Engineer: The target is an acyl carrier protein from Streptomyces, and the site is a mostly helical surface with some loop residues. The binder is a nanobody.

Target sequence: MTQHTAEAVGGGDTDYARVLEEVRGLIAEHLKIPLSEATAATQLLDLPGVDSLKLLQGLLTVEDHFDITFDEDEAPAVRSIGQVAALVVEALNSDRS

Starting nanobody: QVQLVETGGGLVQTGGSLRLSCKASGRTFSLKLMGWFRQAPGKERDFVAKISTGDGSTTYADSVKGRFTISRDNASNMVYLLMNNLKPEDTAVYYCAATPVDVEDGTSESIYLYWGQGTQVTVSS

The predicted pose of the binder on its target:
Amino acid sequence: MTQHTAEAVGGGDTDYARVLEEVRGLIAEHLKIPLSEATAATQLLDLPGVDSLKLLQGLLTVEDHFDITFDEDEAPAVRSIGQVAALVVEALNSDRS
Amino acid sequence: QVQLVETGGGLVQTGGSLRLSCKASGRTFSLKLMGWFRQAPGKERDFVAKISTGDGSTTYADSVKGRFTISRDNASNMVYLLMNNLKPEDTAVYYCAATPVDVEDGTSESIYLYWGQGTQVTVSS
């Protein structure tokens, strides 16, 4: 389990904003792009050099970072970094670790 | 894990009213925000309204404030959009959307995981 004690100020803080910032960083590093180009609205398939393998590898990196497993039916449907972060929040909330 | 189905679209004259409905099914207990977006021909999809599943607080796009009302029936997992004083500019495909994310500014479509198929609203002059 990766239960963080980085629970925030404000408690119960699997909040979207924190998760989004971490996901942005992971994706930007994986794809070797500036963080400014990895916004919540950024569409994953619009990024240069992204194919299905790079996308899968990026999602696996996110899974490893958060110690989660995405639902196989939902992961292929995400299009934006913001949706990846929302999927992370959903998985963390389900996990009760 | 959540399915959304919209109904209630149709053709209506300027000044008329219409109520859209969205039924959510599946793991709906995880949802924190539900809302409506719309996409007019040749335009990007725009935020219309959202409602919190917790405290019922609502947010509206400026272009619909005072004319549209979003509401939710907790027991039936239904979300409604009552649209009054319709204008030709309101013509669009209207999409129901939902997310397990609880944020104060939930007007960006990028946080919504679940989407319906859309229902057409056409406002004739």

How do they meet?

Analyst: Numbering runs sequentially along each chain, with no antibody scheme. The binder's CDR3 loop lies against target residues Y16, Q83, A86, L87 and V89, and reaches the acidic E74 and E90. Every structure here is computed, and each effect on binding comes from a calculation rather than an experiment. Each candidate is made from, and compared with, the best design so far, called the template.

Engineer: Could the replacements I111→A and Y114→F together cost the binder some of its grip?

Analyst: Yes, the predicted grip loosens sharply. In the template, I111 rests against target Y16, and Y114 hydrogen-bonds to target E74 and E90. The candidate has no reliable placement, so its contacts are unknown, and neither replacement can be singled out.

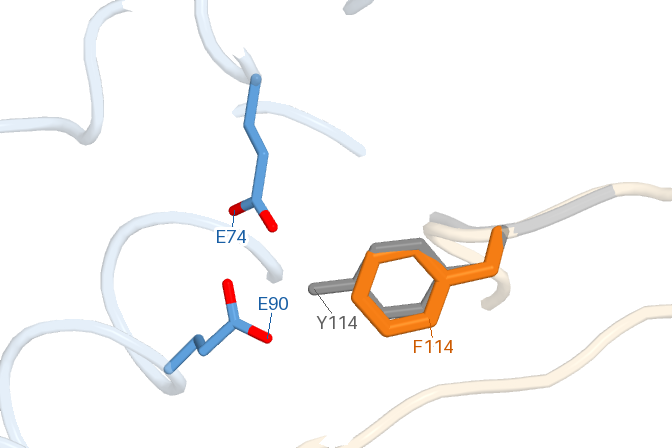
Y114→F laid onto the template's pose, with the old side chain gray, the new one orange, and target E74 and E90 blue. Throughout, dashed lines are the polar contacts of just the one model drawn; the discussion ignores those that don't recur across predictions.

Engineer: Explain what D102→P with S110→A does to binding.

Analyst: The pair greatly impairs predicted binding. Binder D102 has no steady contact, while S110 makes backbone hydrogen bonds to target S80 and Q83. Proline might distort the loop, but the candidate's pose is too uncertain to tell.

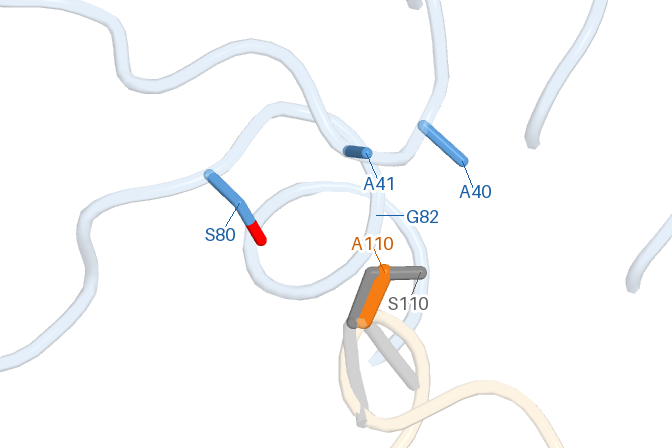
S110→A with target A40, A41, S80 and G82.

Engineer: Suppose Y114→F goes in alone. What happens to binding?

Analyst: Predicted binding stays about the same, and the template stands. Losing the hydroxyl removes the hydrogen bonds to target E74 and E90, but the ring still leans on E74. Binder D102 also comes near the like-charged target D13. The hydroxyl seems dispensable, which casts suspicion on I111→A in the earlier pair.

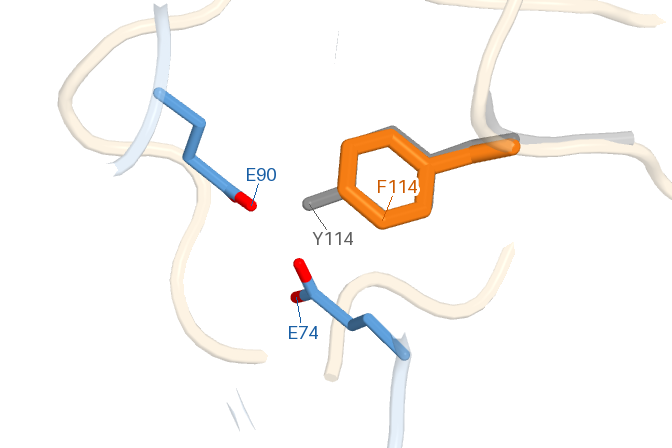
Y114→F with target E74 and E90.

Engineer: Does E104→P make the association less stable?

Analyst: No, modelled stability is about the same, so the template is unchanged. Binder E104 has no consistent partner, and proline only grazes target D13. The loop appears to tolerate a rigid residue here.

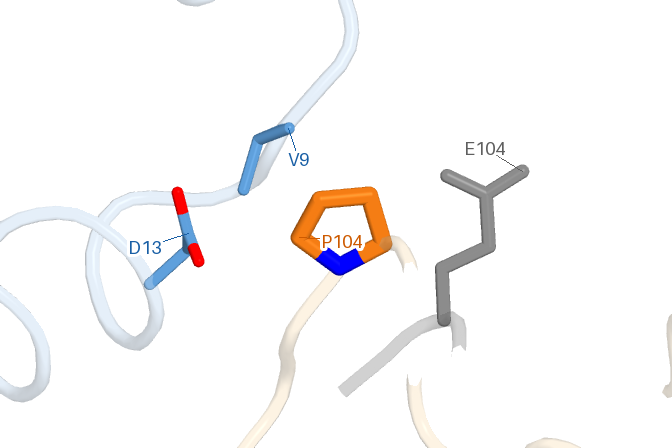
E104→P with target V9 and D13.

Engineer: Could V101→T with L113→M weaken the binder's hold?

Analyst: Yes, the computed hold is far weaker. Binder V101 sits against target Y16, A86 and V89, and L113 against target Q83, A86 and L87. The candidate cannot be placed with confidence. Threonine brings a hydroxyl to a greasy patch and methionine is more flexible than leucine, so either could be responsible.

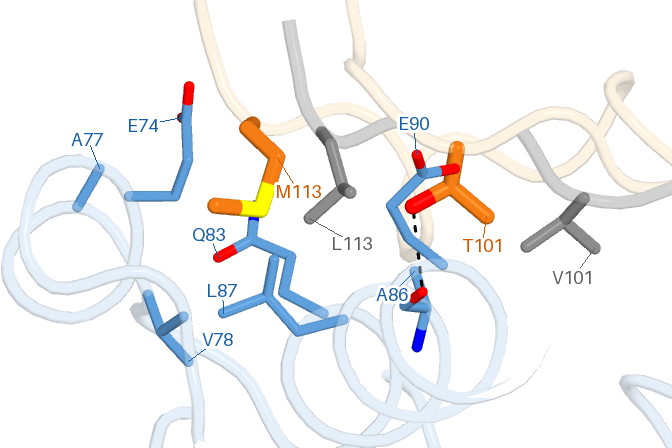
L113→M and V101→T with target residues including Q83, A86 and L87.

Engineer: What does V101→L alone do to binding?

Analyst: It severely impairs predicted binding, leaving no dependable pose. Leucine is hydrophobic too, but longer and branched farther from the backbone. The patch formed by target Y16, A86 and V89 may need valine's compact shape.

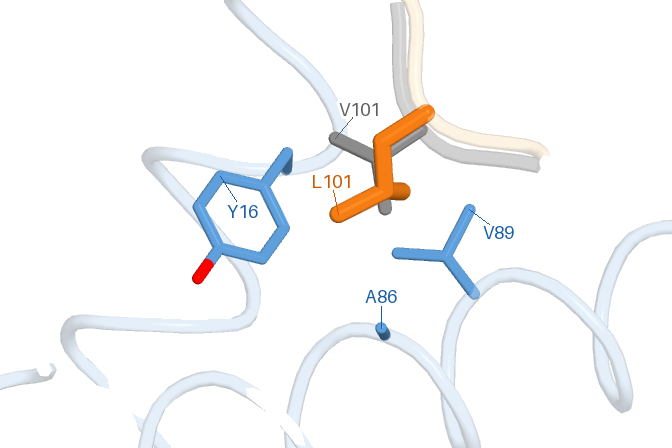
V101→L with target Y16, A86 and V89.

Engineer: If P100→A and S110→L go in together, what happens?

Analyst: Binding is predicted to fall steeply. In the template, P100 touches target E90, and S110 lies close enough to target S80 and Q83 for backbone bonding. A looser loop or crowding by leucine could explain the loss, but no trustworthy pose distinguishes them.

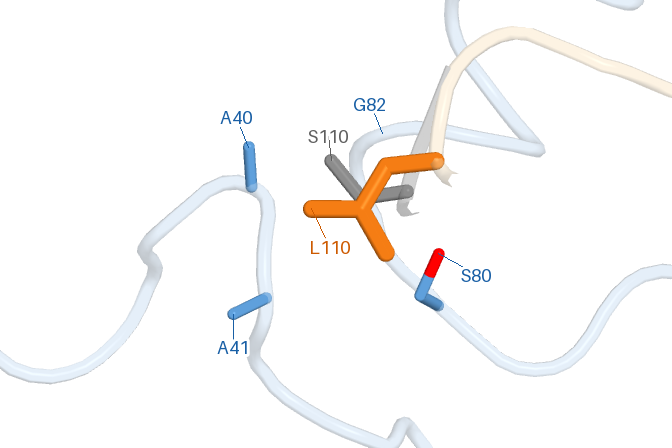
S110→L with target A40, A41, S80 and G82.

Engineer: Does S110→T with Y114→K destabilize the association?

Analyst: Yes, the modelled association is less stable, and its geometry is uncertain. Threonine adds a branch beside the backbone bonds to target S80 and Q83, and lysine removes the ring lying on target E74. A positive charge might seem suited to that acidic neighbor, but this pair shows no benefit.

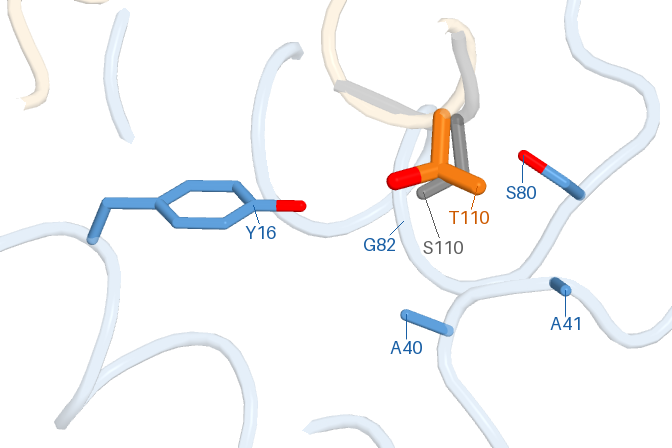
S110→T with target Y16, A40, A41, S80 and G82.

Engineer: Could Y114→D cost the binder some grip?

Analyst: Yes, the predicted grip loosens. Tyrosine's packing and hydrogen bonds give way to a negative charge near target E74, and binder Q1 loses its backbone hydrogen bond to that residue. A new salt bridge from binder R27 to target D71 apparently cannot offset the lost ring and likely repulsion.

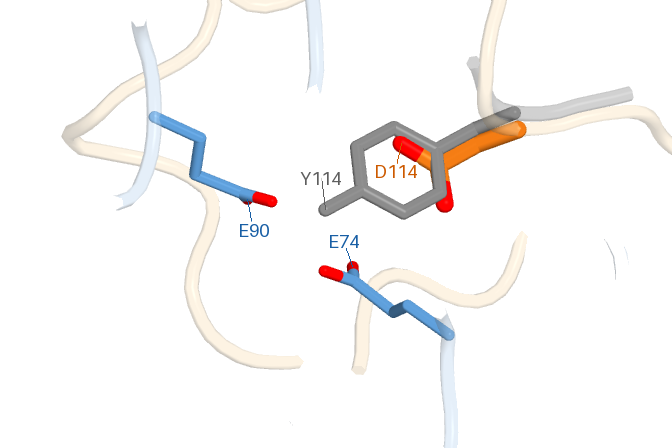
Y114→D with target E74 and E90.

Engineer: Explain what S110→A does by itself.

Analyst: It leaves predicted binding essentially unchanged, and the template keeps serine. Alanine preserves the bonds to target S80 and Q83, which use the binder's backbone, and touches target A40. That points toward D102→P as the trouble in their shared candidate, though a joint effect remains possible.

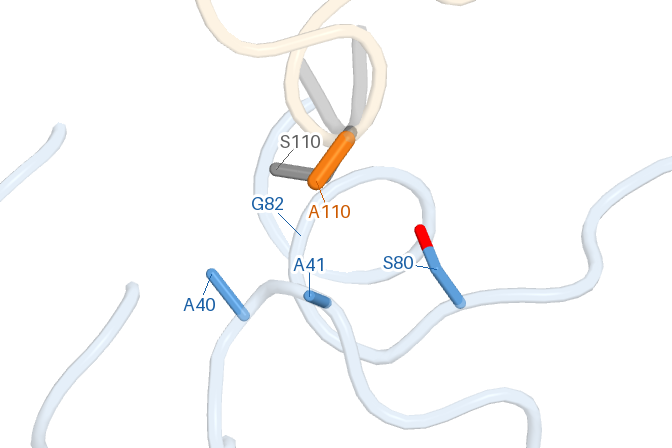
S110→A with target A40, A41, S80 and G82.

Engineer: Say P100→V is introduced. What happens to binding?

Analyst: Computed binding decreases. Valine keeps proline's contact with target E90 and adds target A86, but binder V101 loses its own contact with A86. The replacement may unsettle its neighbor's fit.

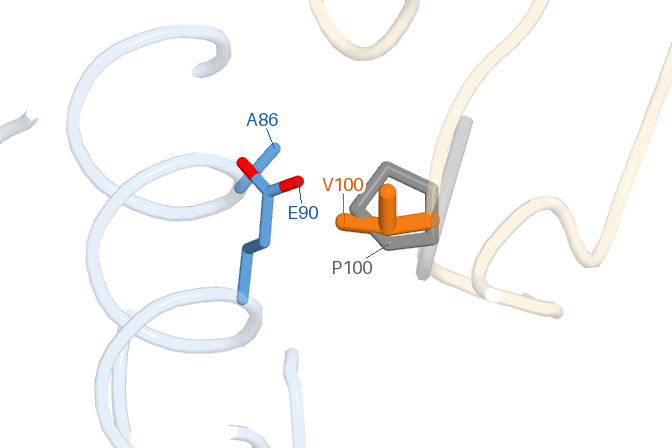
P100→V with target A86 and E90.

Engineer: Does P100→L make the complex less stable?

Analyst: Yes, it is predicted to be far less stable. With no credible pose, what replaces proline's contact with target E90 is unknown. Hydrophobic bulk alone seems a poor match for this spot beside a carboxylate.

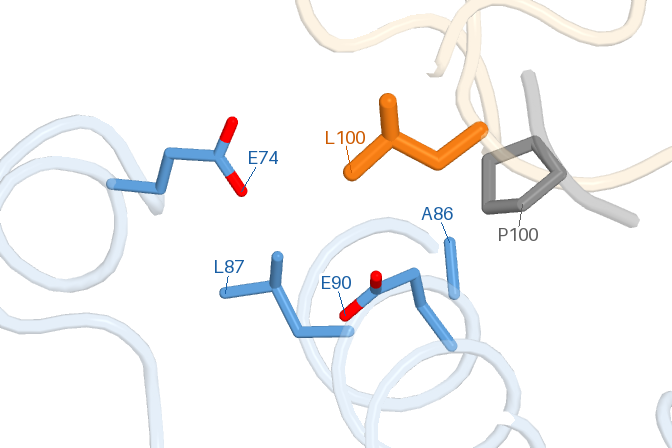
P100→L with target E74, A86, L87 and E90.

Engineer: Could P100→Y with E104→P loosen the grip?

Analyst: No, the predicted grip tightens, and this candidate becomes the template, carrying both replacements forward. Y100 still lies against target E90 and now hydrogen-bonds to target E74, while P104 settles onto target D13. Binder S110 and I111 gain contacts with target A41 and G82 respectively. In exchange, binder Q1 loses its backbone bond to E74, and binder Y114 its bond to E90.

Tyrosine offers a packing surface with a polar tip, which may suit this acidic area better than valine or leucine. E104→P alone makes little difference, suggesting that Y100 matters, but the two could be cooperating.

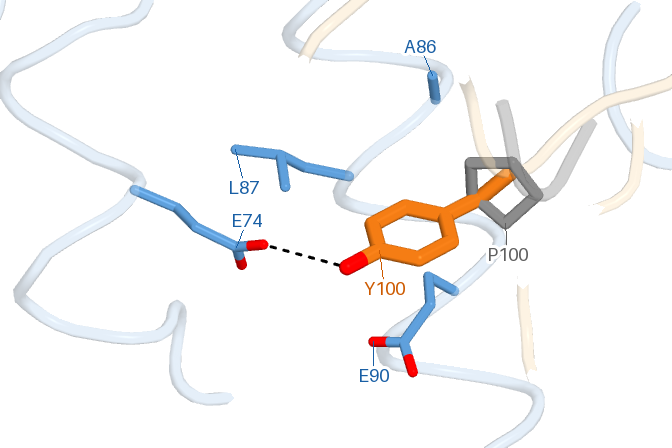
P100→Y with target E74, A86, L87 and E90.

Engineer: Explain what I111→A does to this template.

Analyst: It greatly impairs modelled binding. Isoleucine spans target Y16 and G82, whereas alanine reaches only Y16. Binder Q1 regains its backbone bond to target E74 and S110 picks up target A40, but these apparently cannot replace the hydrophobic bulk.

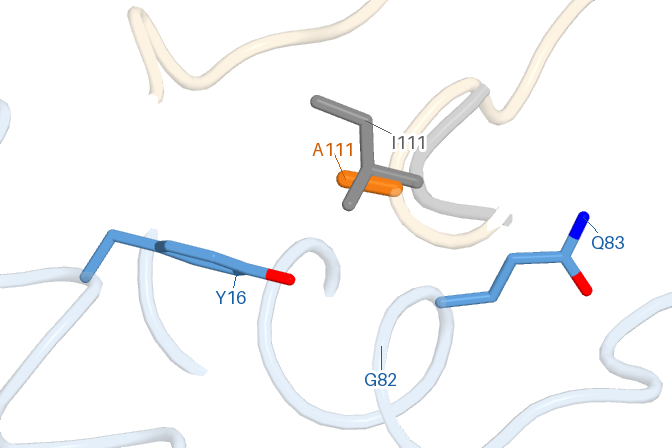
I111→A with target Y16, G82 and Q83.

Engineer: What happens to binding if V103→A and S108→E go in?

Analyst: It is expected to decrease. Binder V103 touches target D13 and Y16, and alanine keeps only Y16. Position 108 has no steady contact before or after. The lost packing may matter, but this candidate cannot separate the replacements.

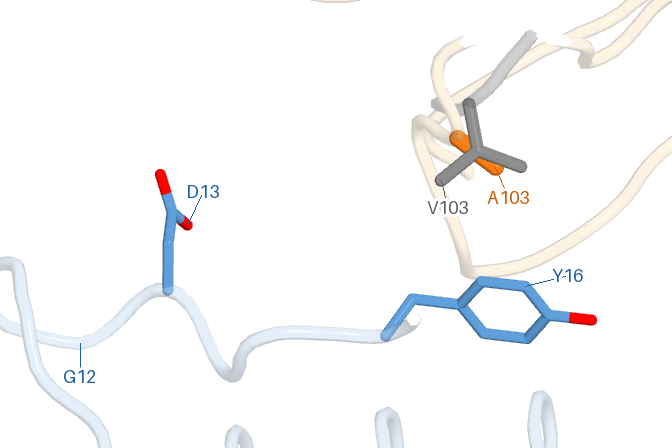
V103→A with target G12, D13 and Y16.

Engineer: Does S110→A destabilize the association in the current template?

Analyst: No, computed stability is about the same, and serine stays. Alanine keeps the contact with target A41 and the backbone bonds to target S80 and Q83. Elsewhere, binder R27 gains a salt bridge to target D71, while I111 slips off target Y16. The serine hydroxyl again looks unnecessary.

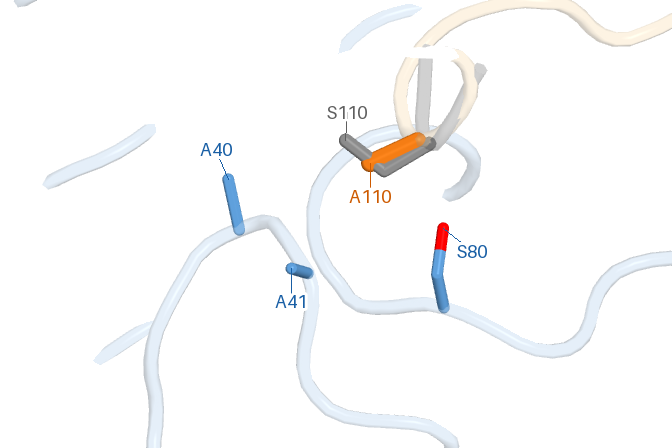
S110→A with target A40, A41 and S80.

Engineer: Could S108→E alone cost some grip?

Analyst: Yes, the predicted grip loosens, although neither side chain steadily touches the target. Binder I111 loses target G82, while R27 pairs with target D71 and Y100 leans on target E74. These contacts give no clear explanation, though extra negative charge may be unwelcome near an acidic target. The earlier loss therefore need not come from V103→A.

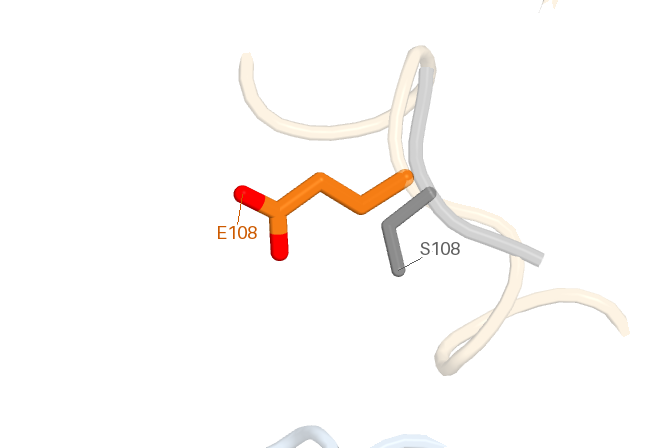
S108→E, with no target residue close enough to be drawn.

Engineer: What does Y114→F do to binding in this template?

Analyst: It enhances predicted binding, and the candidate becomes the template. Phenylalanine gives up the hydrogen bond to target E74 but stays against it. Binder R27 now forms a salt bridge with E74, and Y100 adds packing there. The same replacement is neutral in the starting design, so context matters. Perhaps, with Y100 already bonding to E74, dropping the hydroxyl gives R27 access.

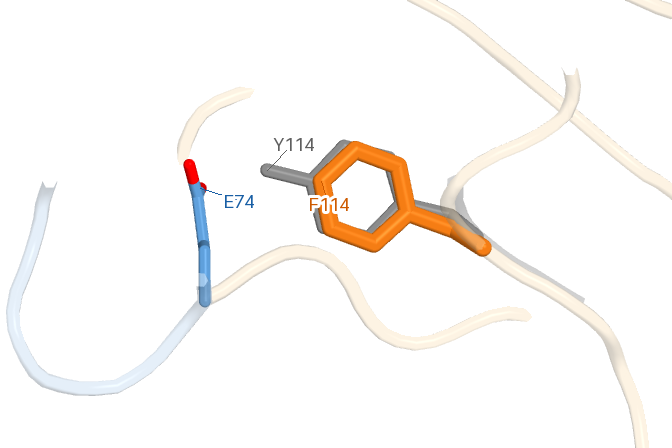
Y114→F with target E74.

Engineer: Which design is best overall?

Analyst: The one carrying P100→Y, E104→P and Y114→F. It is predicted to bind far better than the start, with a confidently modelled interface.

Final sequence: QVQLVETGGGLVQTGGSLRLSCKASGRTFSLKLMGWFRQAPGKERDFVAKISTGDGSTTYADSVKGRFTISRDNASNMVYLLMNNLKPEDTAVYYCAATYVDVPDGTSESIYLFWGQGTQVTVSS

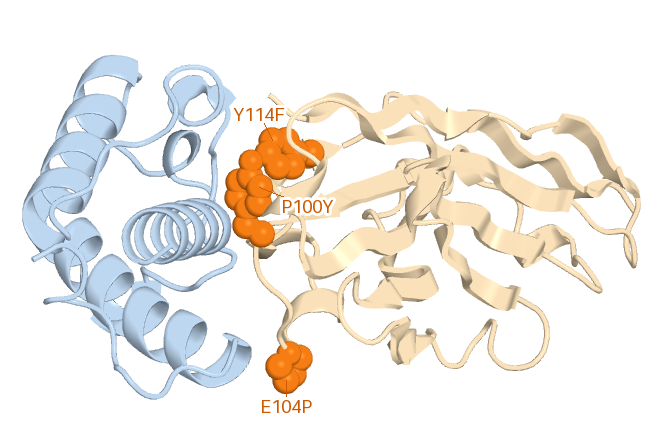
The final complex, with the target pale blue, the binder pale orange, and the side chains that differ from the start as orange spheres.

Engineer: What does this target want from a binder?

Analyst: The predictions favor a closely fitted hydrophobic center in CDR3: compact V101 against target Y16, A86 and V89, bulky I111 across target Y16 and G82, and L113 against target Q83, A86 and L87. Binder S110 and Y112 secure the loop through backbone hydrogen bonds, and either serine or alanine serves at 110. Binder V103, P104 and D105 cover the area around target D13 and Y16.

Near target E74 and E90, they favor aromatic rings and complementary polar groups: tyrosine at binder position 100 with phenylalanine at 114, supported by salt bridges from R27 and a hydrogen bond from S30 to E90, both in CDR1.

They disfavor leucine at 101, alanine at 111, valine or leucine at 100, and acidic residues at 108 or 114. Proline at 102 and larger side chains at 110 also look risky, though that evidence comes only from paired replacements.